Client: The site I want to cover on this target poses an awkward chemical problem. It is mostly a greasy helical face, with L14, L18, L21 and I102 on helices and L32 on a neighbouring strand, yet D22 and K26 put opposite charges right beside the grease. A binder has to bury oily side chains there without stranding a charge. The target is a BMC domain-containing protein from Lutispora, and my starting binder is a nanobody. Residues are numbered straight along each chain, not by an antibody scheme.

Target sequence: MAGGALGLIEVVGLTTALAALDAACKNADVRLVGCEKVIGVDKAISITIEIAGQVAAVQSSVEAGEIAAKKVGKVIAVHVIPRPHEELEQIFMKFEEKYNQILLDNKIEEEK

Starting nanobody: EVQLVESGGGLVQAGGSLRLSCVASGITVSDSSIAWYRQPPGNERDWVATIGPKFLLYADSVKGRFTVSRDNAKNTLYLQMNSLEPEDTATYYCWDISTFIWGQGTLVTVSS

Structure prediction before any mutation:
């Protein structure tokens, strides 16, 4: 199965989202490519964690993230969306450009 | 047994800076996903920032003012807080995502 995928884990609450993200990233070779939040009328927060990688890695990591999230709170939905590898490379580059300053600062401080 | 100990809190004038420490034992901070949360007086805990092996995220309210870093030799996480505002007054906690262990907290008071 050549190619990659985009994995989505939609949960209620940031703490639940962080649990999902931690488990997903530790499970397989995937990378965070987005974190979108919506604050509802009742002040509940719906958060979608977006990860990308090869199809098998994303499938496994979405499953692991969902399991971890359910131990903490409510999971609304999970999705694995196949994507051509070329599209994923563009997504990776856009995400790295958006968060490059944060990653660079972290590396500099660790070297000191 | 995982333990997290925060320190560095105190009274500071608005516009000032303060650095908090979170010393970990029972886990290795470089392999861990650890979050900073804060609890303003009379309110719920709010997420501040999270550092993991593959990501570093900040709440919008602190982005550009707060910086998270690690000192792996000391197994310690830092929260550098600049341009402090009275709204930053809270007890600050670190939290290890995989074990759900919280520190005891350190109080930060920002006066106008």
């Amino acid at each position: 199965m050549a190619g990659g995928a985009l994995g989505l884990i939609e949960v209620v609450g940031l703490t639940t989202a962080l649990a999902a993200l931690d488990a997903a990233c530790k499970n397989a070779d995937v990378r965070l490519v987005g974190c979108e939040k919506v604050i509802g009328v009742d002040k509940a927060i719906s958060i979608t964690i977006e990860i990308a990688g090869q199809v098998a890695a994303v499938q496994s990591s979405v499953e692991a993230g969902e399991i971890a999230a359910k131990k903490v709170g409510k999971v609304i939905a999970v999705h694995v969306i196949p994507r051509p590898h070329e599209e994923l490379e563009q997504i990776f580059m856009k995400f790295e450009e958006k968060y490059n300053q944060i990653l660079l600062d972290n590396k500099i401080e660790e070297e000191k | 047994e995982v333990q997290l100990v925060e320190s560095g809190g105190g009274l500071v004038q608005a516009g000032g800076s303060l650095r908090l420490s979170c010393v970990a034992s029972g886990i290795t901070v470089s392999d861990s996903s650890i979050a900073w949360y804060r609890q303003p007086p009379g309110n719920e805990r709010d997420w501040v920032a999270t550092i993991g092996p593959k990501f570093l995220l900040y709440a919008d309210s602190v982005k550009g003012r707060f910086t998270v870093s690690r000192d792996n030799a000391k197994n310690t996480l830092y929260l550098q807080m600049n341009s402090l505002e009275p709204e930053d007054t809270a007890t600050y906690y670190c939290w290890d995502i995989s074990t759900f262990i919280w520190g005891q907290g350190t109080l930060v008071t920002v006066s106008s």

Consultant: Everything we discuss here, structures and outcomes alike, is computed; none of it has been measured. In the starting model, CDR2 does much of the greasy work: binder F55 lies against target L21 and L32, L57 also meets L32, and L56 and Y58 rest on I102. From CDR3, I97 sits over L18, A19 and D22, W95 meets T15, and F100 meets V72. In CDR1, S33 hydrogen-bonds to D22.

Client: Take S33Y in CDR1 with F55I and L57S in CDR2. Would these swaps together tighten or loosen the grip on the target?

Consultant: Loosen it, and by a wide margin, in the prediction. The starting design stays the running best. S33 gives up its place beside D22, while F55 and L57 give up greasy contacts with L32, and F55 also one with L21. The model finds no trustworthy placement for the replacements, so their new contacts are unknown. Serine at 57 is plausibly too polar for a greasy neighbour, but the three swaps can't be separated.

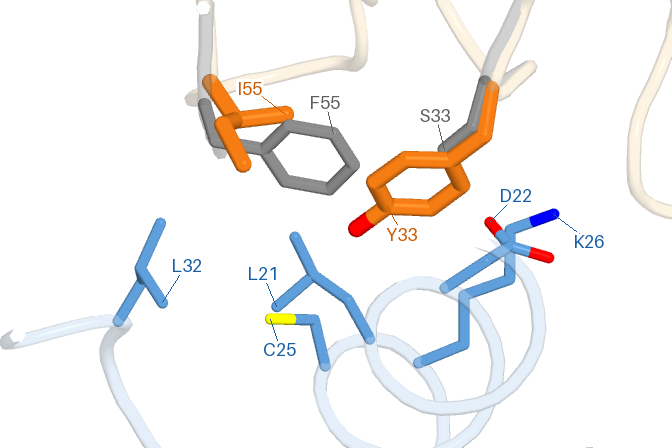
S33Y and F55I laid onto the earlier design's pose, with the old side chains gray, the new ones orange and target residues L21, D22, C25, K26 and L32 blue. Throughout, dashed lines are the polar contacts of just the one model drawn; the text counts only contacts that most of the models share.

Client: Now F55I with Y58R, both in CDR2. Can that pair be regarded as beneficial for engagement of the target?

Consultant: No, it is predicted to be strongly detrimental, so neither swap is kept. F55 was against L21 and L32, and Y58 was against I102. The variant's pose is too uncertain to read contacts from. Arginine brings a charge to a spot that faced an oily isoleucine, a likely handicap, though F55I may share the blame.

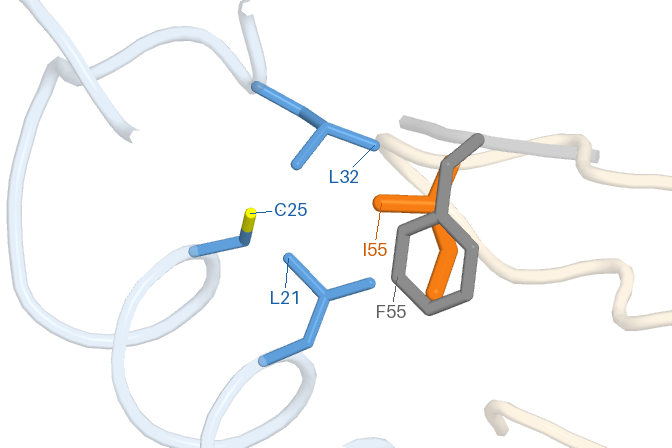
F55I in CDR2, with target residues L21, C25 and L32.

Client: Turn to CDR3, where I97 lies over the helix. Does the I97V variant hold on to the target more tightly?

Consultant: Seemingly yes; it is predicted to bind better, and V97 is carried forward. Valine is one carbon smaller and just as greasy, and it keeps the same three neighbours: L18, A19 and D22. The contact list therefore doesn't explain the gain. What it does show is that the smaller side chain can still cover this patch.

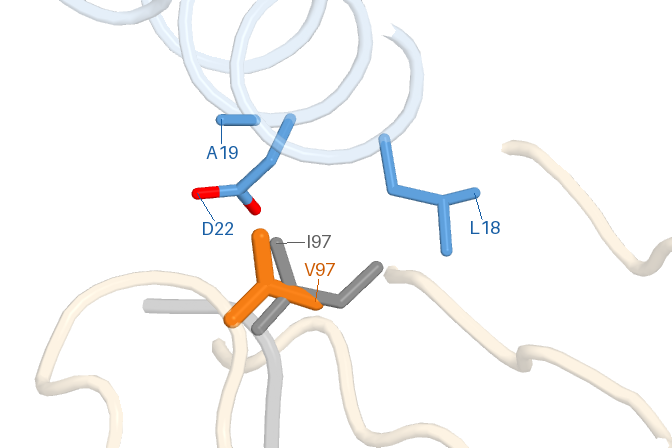
I97V in CDR3, with target residues L18, A19 and D22.

Client: With V97 in place, consider G52R and F55Y in CDR2. Does this pair compromise binding relative to the running best?

Consultant: Yes, it compromises it severely, by the model's reckoning, and both swaps are dropped. G52 had no steady contact to lose. F55 did: it was resting on L21, C25 and L32. Tyrosine keeps the ring but adds a polar hydroxyl, which may sit poorly among those neighbours. Arginine at 52 is just as open to suspicion, and with no reliable pose the two can't be told apart.

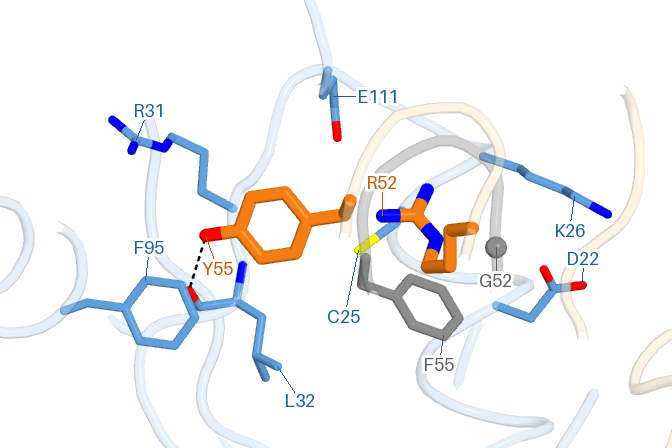
G52R and F55Y in CDR2, with target residues D22, C25, K26, R31, L32, F95 and E111.

Client: D31 is in CDR1, near the charged edge. Would you please tell me where the D31Y variant stands relative to the running best in terms of binding the target?

Consultant: Level with it, as predicted, so D31 stays. The aspartate's backbone was hydrogen-bonded to K26; the tyrosine makes only slight contact with that lysine. The pose also shifts, and L57 gains a contact with Y99. That gain may offset the loss at K26, though the model can't prove the trade.

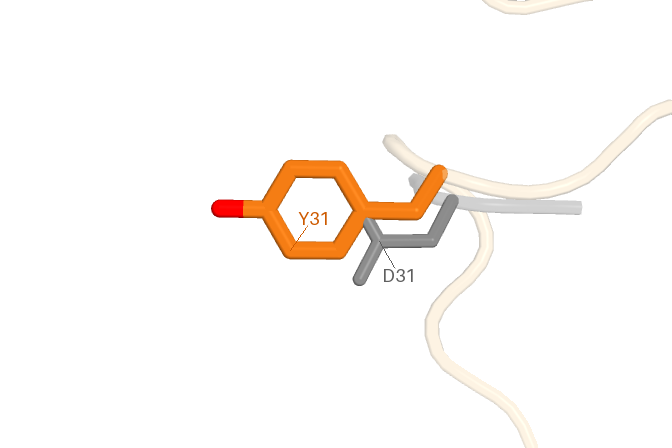
D31Y in CDR1, with no target residue close enough to be drawn.

Client: Suppose K54N, L56I and Y58W, all in CDR2, were introduced into the binder. What would happen to its binding?

Consultant: It would likely improve, according to the prediction, and all three are carried forward. K54's side chain had been hydrogen-bonded to the backbone of C25 and A28. N54 instead bonds to the backbone of V30 and also lies against C25. I56 gains a backbone hydrogen bond to Y99, where L56 had nothing steady. Position 58 has no steady contact before or after. The pose moves too, bringing L57 to C35 and F100 to T15. A short, uncharged amide plausibly suits position 54, but the gain belongs to the set.

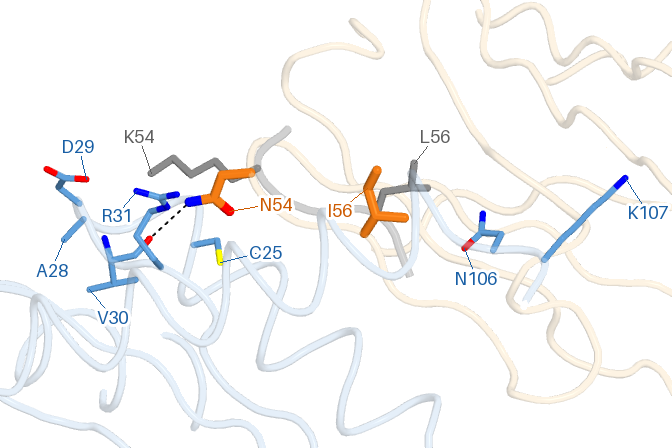
K54N and L56I in CDR2, with target residues C25, A28, D29, V30, R31, N106 and K107.

Client: Staying in CDR2, take P53I and L57I. Would they tighten or loosen the grip on the target?

Consultant: Tighten it, the model predicts, and both join the running best. P53 had only grazed K26; I53 settles against C25 and K26. Meanwhile L57's firm contacts with L32 and C35 give way to lighter ones from I57 with L18, L21, L32 and Y99. The larger greasy side chain at 53 is a reasonable source of the gain, but the pose shifts and neither swap was tried alone.

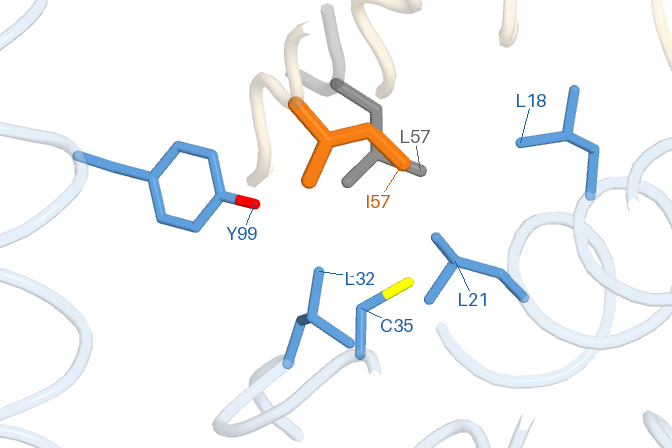
L57I in CDR2, with target residues L18, L21, L32, C35 and Y99.

Client: Next, D31Y and S32A in CDR1, plus A59Q just after the CDR2 contacts. Can this trio be regarded as beneficial for engagement?

Consultant: No, it is predicted to be inconsequential, and the running best is unchanged. Y31 now lies against K26, which D31 had only brushed. A32 keeps a faint touch on K26 but loses the one S32 had with D22. Position 59 has no steady contact either way. As the pose shifts, I53 loses its contact with K26, so one contact with that lysine may simply be replacing another.

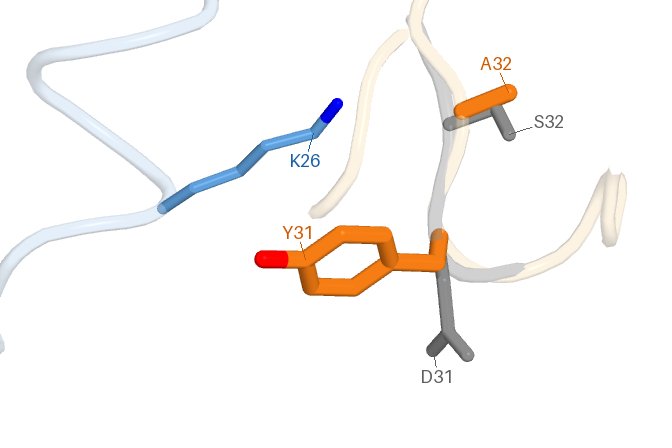
D31Y and S32A in CDR1, with target residue K26.

Client: Keep D31Y and A59Q, leave S32 alone, and add F100H in CDR3. Does that variant hold on to the target more tightly?

Consultant: Seemingly not; its predicted grip stays similar, and nothing is adopted. Y31 rests on K26 and adds a backbone hydrogen bond to it, while Q59 only skims N106. F100 had been against T15 and V72, and H100 retains just a light touch on V72. Histidine is smaller and more polar, which may explain the thinner contact. The gain at K26 could be masking a cost there.

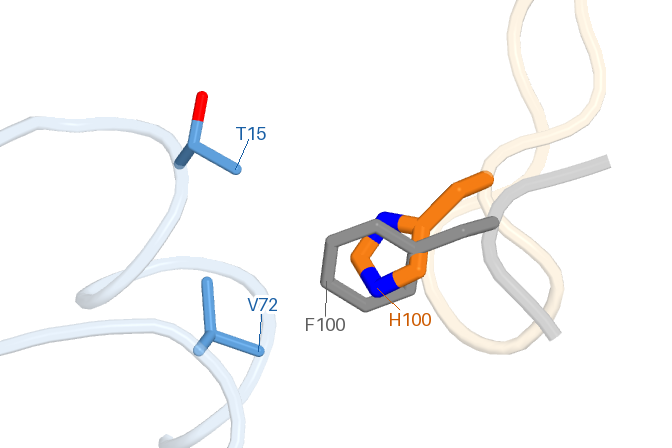
F100H in CDR3, with target residues T15 and V72.

Client: What about D31Y, S32A and F100H together? Does this combination compromise binding relative to the running best?

Consultant: No, it is predicted to match it, which is no reason to replace the running best. Y31 again gains contact with K26, and A32 again loses its touch on D22. H100 gives up T15 and holds V72 only lightly, while a shift in pose takes I53 off K26. The contacts alone would suggest some loss, so they don't fully explain the level result.

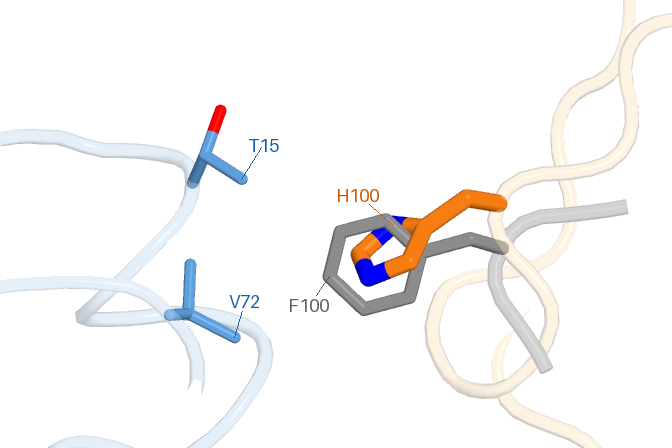
F100H alongside the CDR1 swaps, with target residues T15 and V72.

Client: Back to CDR2, with F55I and I57G. Where does this variant stand relative to the running best in terms of binding the target?

Consultant: Far behind it, in the prediction, so F55 and I57 remain. F55 was covering L21, C25 and L32, and I57 was lightly touching L18, L21, L32 and Y99. The new arrangement can't be modelled with confidence. Glycine has no side chain to offer this greasy area, and isoleucine lacks phenylalanine's ring. Either loss could matter, and the pair doesn't say which matters more.

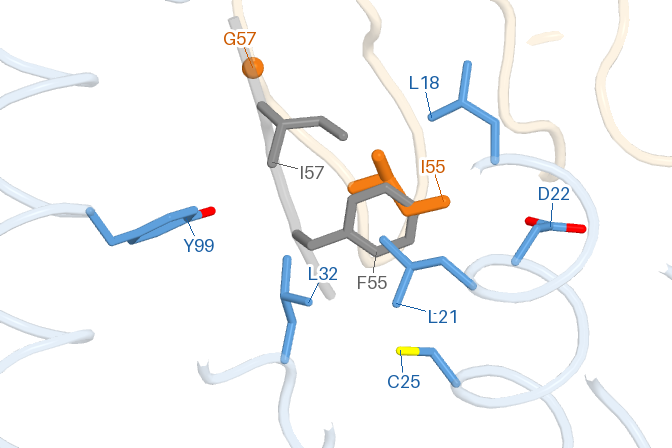
F55I and I57G in CDR2, with target residues L18, L21, D22, C25, L32 and Y99.

Client: D31Y has mostly come with company lately. Suppose it alone were introduced into the current binder. What would happen to its binding?

Consultant: Probably little change at all, by prediction, and D31 stays. Y31 does lie against K26 and forms a backbone hydrogen bond to it, where D31 made only slight contact. The pose shifts as well. More contact at this lysine doesn't translate into a better predicted result, perhaps because it sits at the edge of the greasy patch.

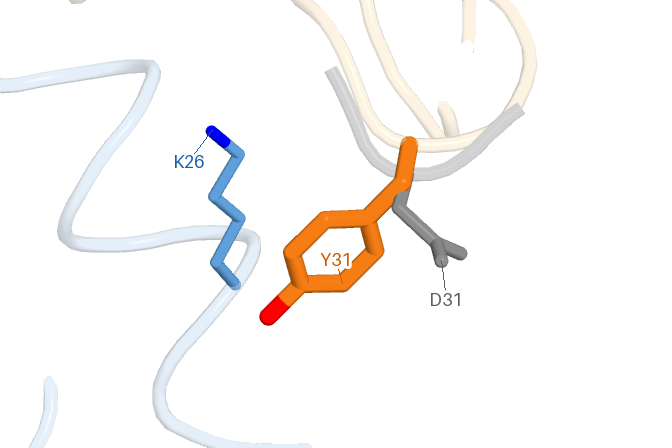
D31Y alone in CDR1, with target residue K26.

Client: And S32A alone, next door in CDR1? Would it tighten or loosen the grip on the target?

Consultant: Neither, likely; the prediction is about the same, and S32 is retained. Serine's light contacts with D22 and K26 shrink to a light contact with K26, and the pose moves a little. Since S32 had no firm contact to begin with, losing its hydroxyl plausibly costs little.

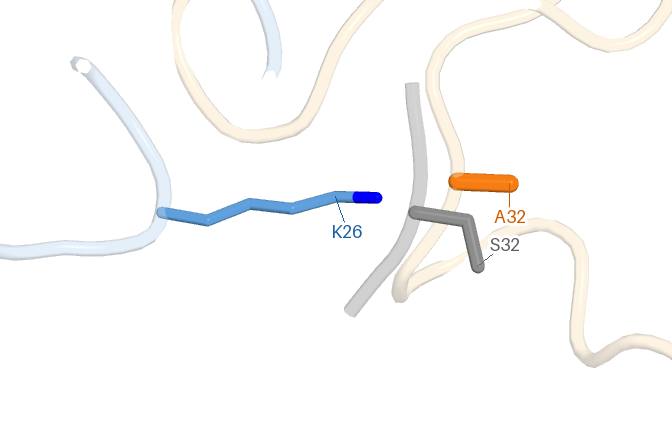
S32A in CDR1, with target residue K26.

Client: V97 in CDR3 could carry an aromatic ring instead. Can V97Y be regarded as beneficial for engagement?

Consultant: No, it is predicted to be strongly detrimental, and this time a single swap is responsible. V97 rested on L18 and D22; Y97 keeps only L18. The pose shifts, W95 loses T15, and F100 loses both T15 and V72. New contacts from W47 to L18 and from T67 to D105 don't rescue it. The likely reason is size: tyrosine is too bulky for a spot that valine fills.

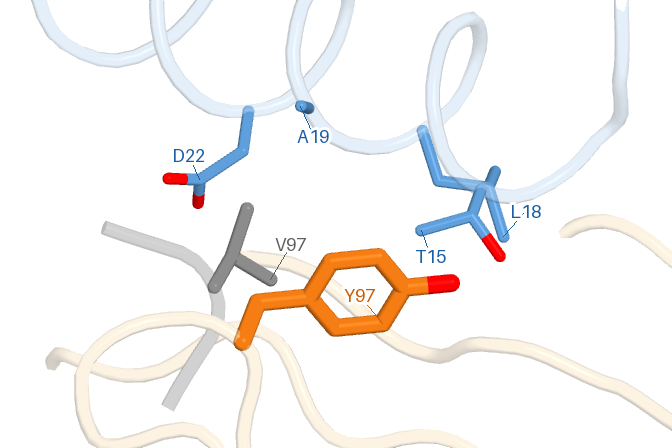
V97Y in CDR3, with target residues T15, L18, A19 and D22.

Client: S32 sits between D22 and K26, so a charge there could go either way. Does the S32K variant hold on to the target more tightly?

Consultant: Seemingly not; its grip is predicted to loosen greatly, and S32 stays. K32 lies close to K26, placing two positive charges near each other. A new backbone hydrogen bond from S33 to D22 doesn't make up for it. Repulsion between the lysines is the plain inference, and it fits with uncharged alanine being tolerated at the same position.

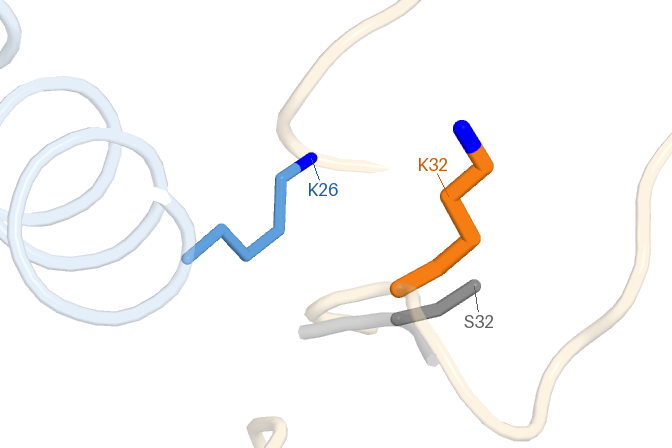
S32K in CDR1, with target residue K26.

Client: Consider F55Y in CDR2 with V97Q and S98E in CDR3. Does this set compromise binding relative to the running best?

Consultant: Yes, and badly, in the model's view; none of the three is kept. F55 had L21, C25 and L32, V97 had L18 and D22, and S98 lightly touched D22 and K26. No dependable pose shows what replaces those contacts. Polar glutamine in valine's greasy spot is a plausible problem, but the blame can't be divided.

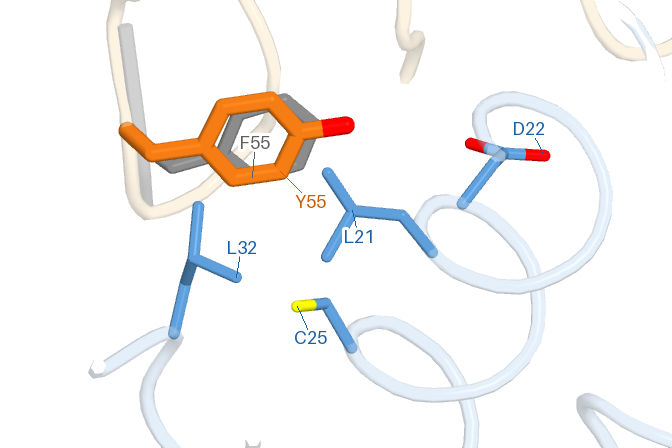
F55Y laid onto the earlier design's pose, with target residues L21, D22, C25 and L32.

Client: Now I53P with F55G, both in CDR2. Where does that variant stand relative to the running best?

Consultant: Far behind it, as predicted, so I53 and F55 stay. I53 was lying against C25 and K26, and F55 against L21, C25 and L32. The model offers no reliable view of the replacements. Glycine removes F55's whole side chain, probably a serious loss of greasy cover, though the return to proline may add to it.

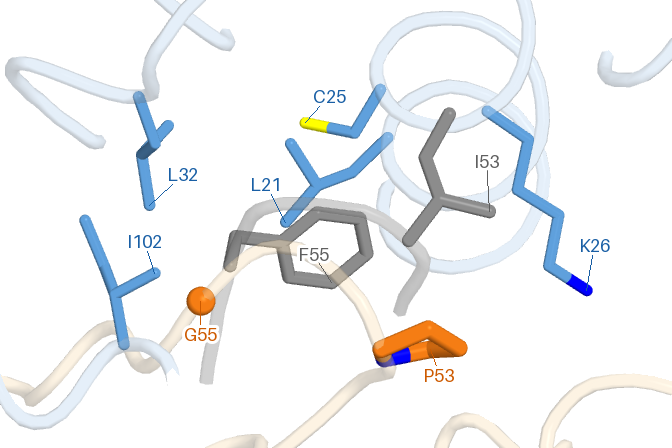
I53P and F55G in CDR2, with target residues L21, C25, K26, L32 and I102.

Client: So which design is the overall best, and how does it compare with where I began?

Consultant: It is the one carrying P53I, K54N, L56I, L57I, Y58W and I97V. It is predicted to bind far better than the start, with a confidently modelled interface. Whether it binds in reality is unknown.

Final nanobody: EVQLVESGGGLVQAGGSLRLSCVASGITVSDSSIAWYRQPPGNERDWVATIGINFIIWADSVKGRFTVSRDNAKNTLYLQMNSLEPEDTATYYCWDVSTFIWGQGTLVTVSS

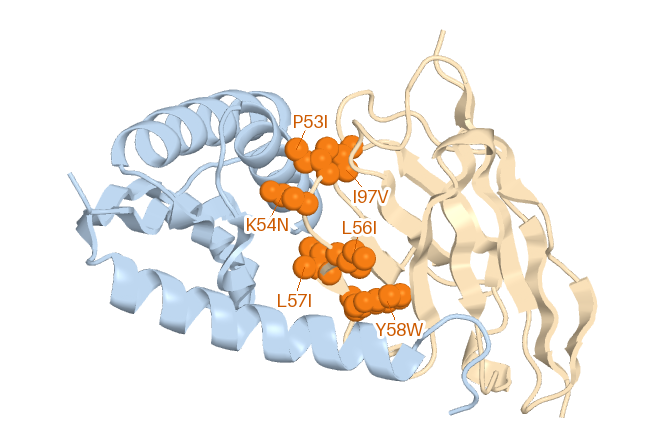
The whole final complex, with the target pale blue, the binder pale orange and the side chains that differ from the start shown as orange spheres.

Client: Then what does this target want from a binder?

Consultant: The predictions favor a greasy core with a quiet, uncharged rim. Keep phenylalanine at 55, over L21, C25 and L32: every variant that replaced it, with isoleucine, tyrosine or glycine, fell far behind, though always alongside other swaps. At 97, choose something small and greasy. Valine beats isoleucine, and tyrosine alone is far worse.

Around that core, isoleucine at 53 covers C25 and K26, and asparagine at 54 reaches the backbone of V30; both arrived in winning groups, so their separate shares are unproven. At 57, leucine and isoleucine both appear in good designs, while serine and glycine appear only in poor ones that also lost F55. S33 meets D22 in the final model and is worth keeping, although its only replacement was tested in company. W95 on T15 and W47 on L14 complete the contacts but were never varied.

Near K26, avoid adding positive charge: lysine at 32 is strongly disfavored, while alanine there is neutral. Tyrosine at 31 touches K26 more but brings no predicted gain. Histidine at 100 was level in mixed variants, so F100 looks less critical than its contacts with T15 and V72 suggest. Spend effort first on greasy fit at 55 and 97, and don't count an added contact as an improvement by itself.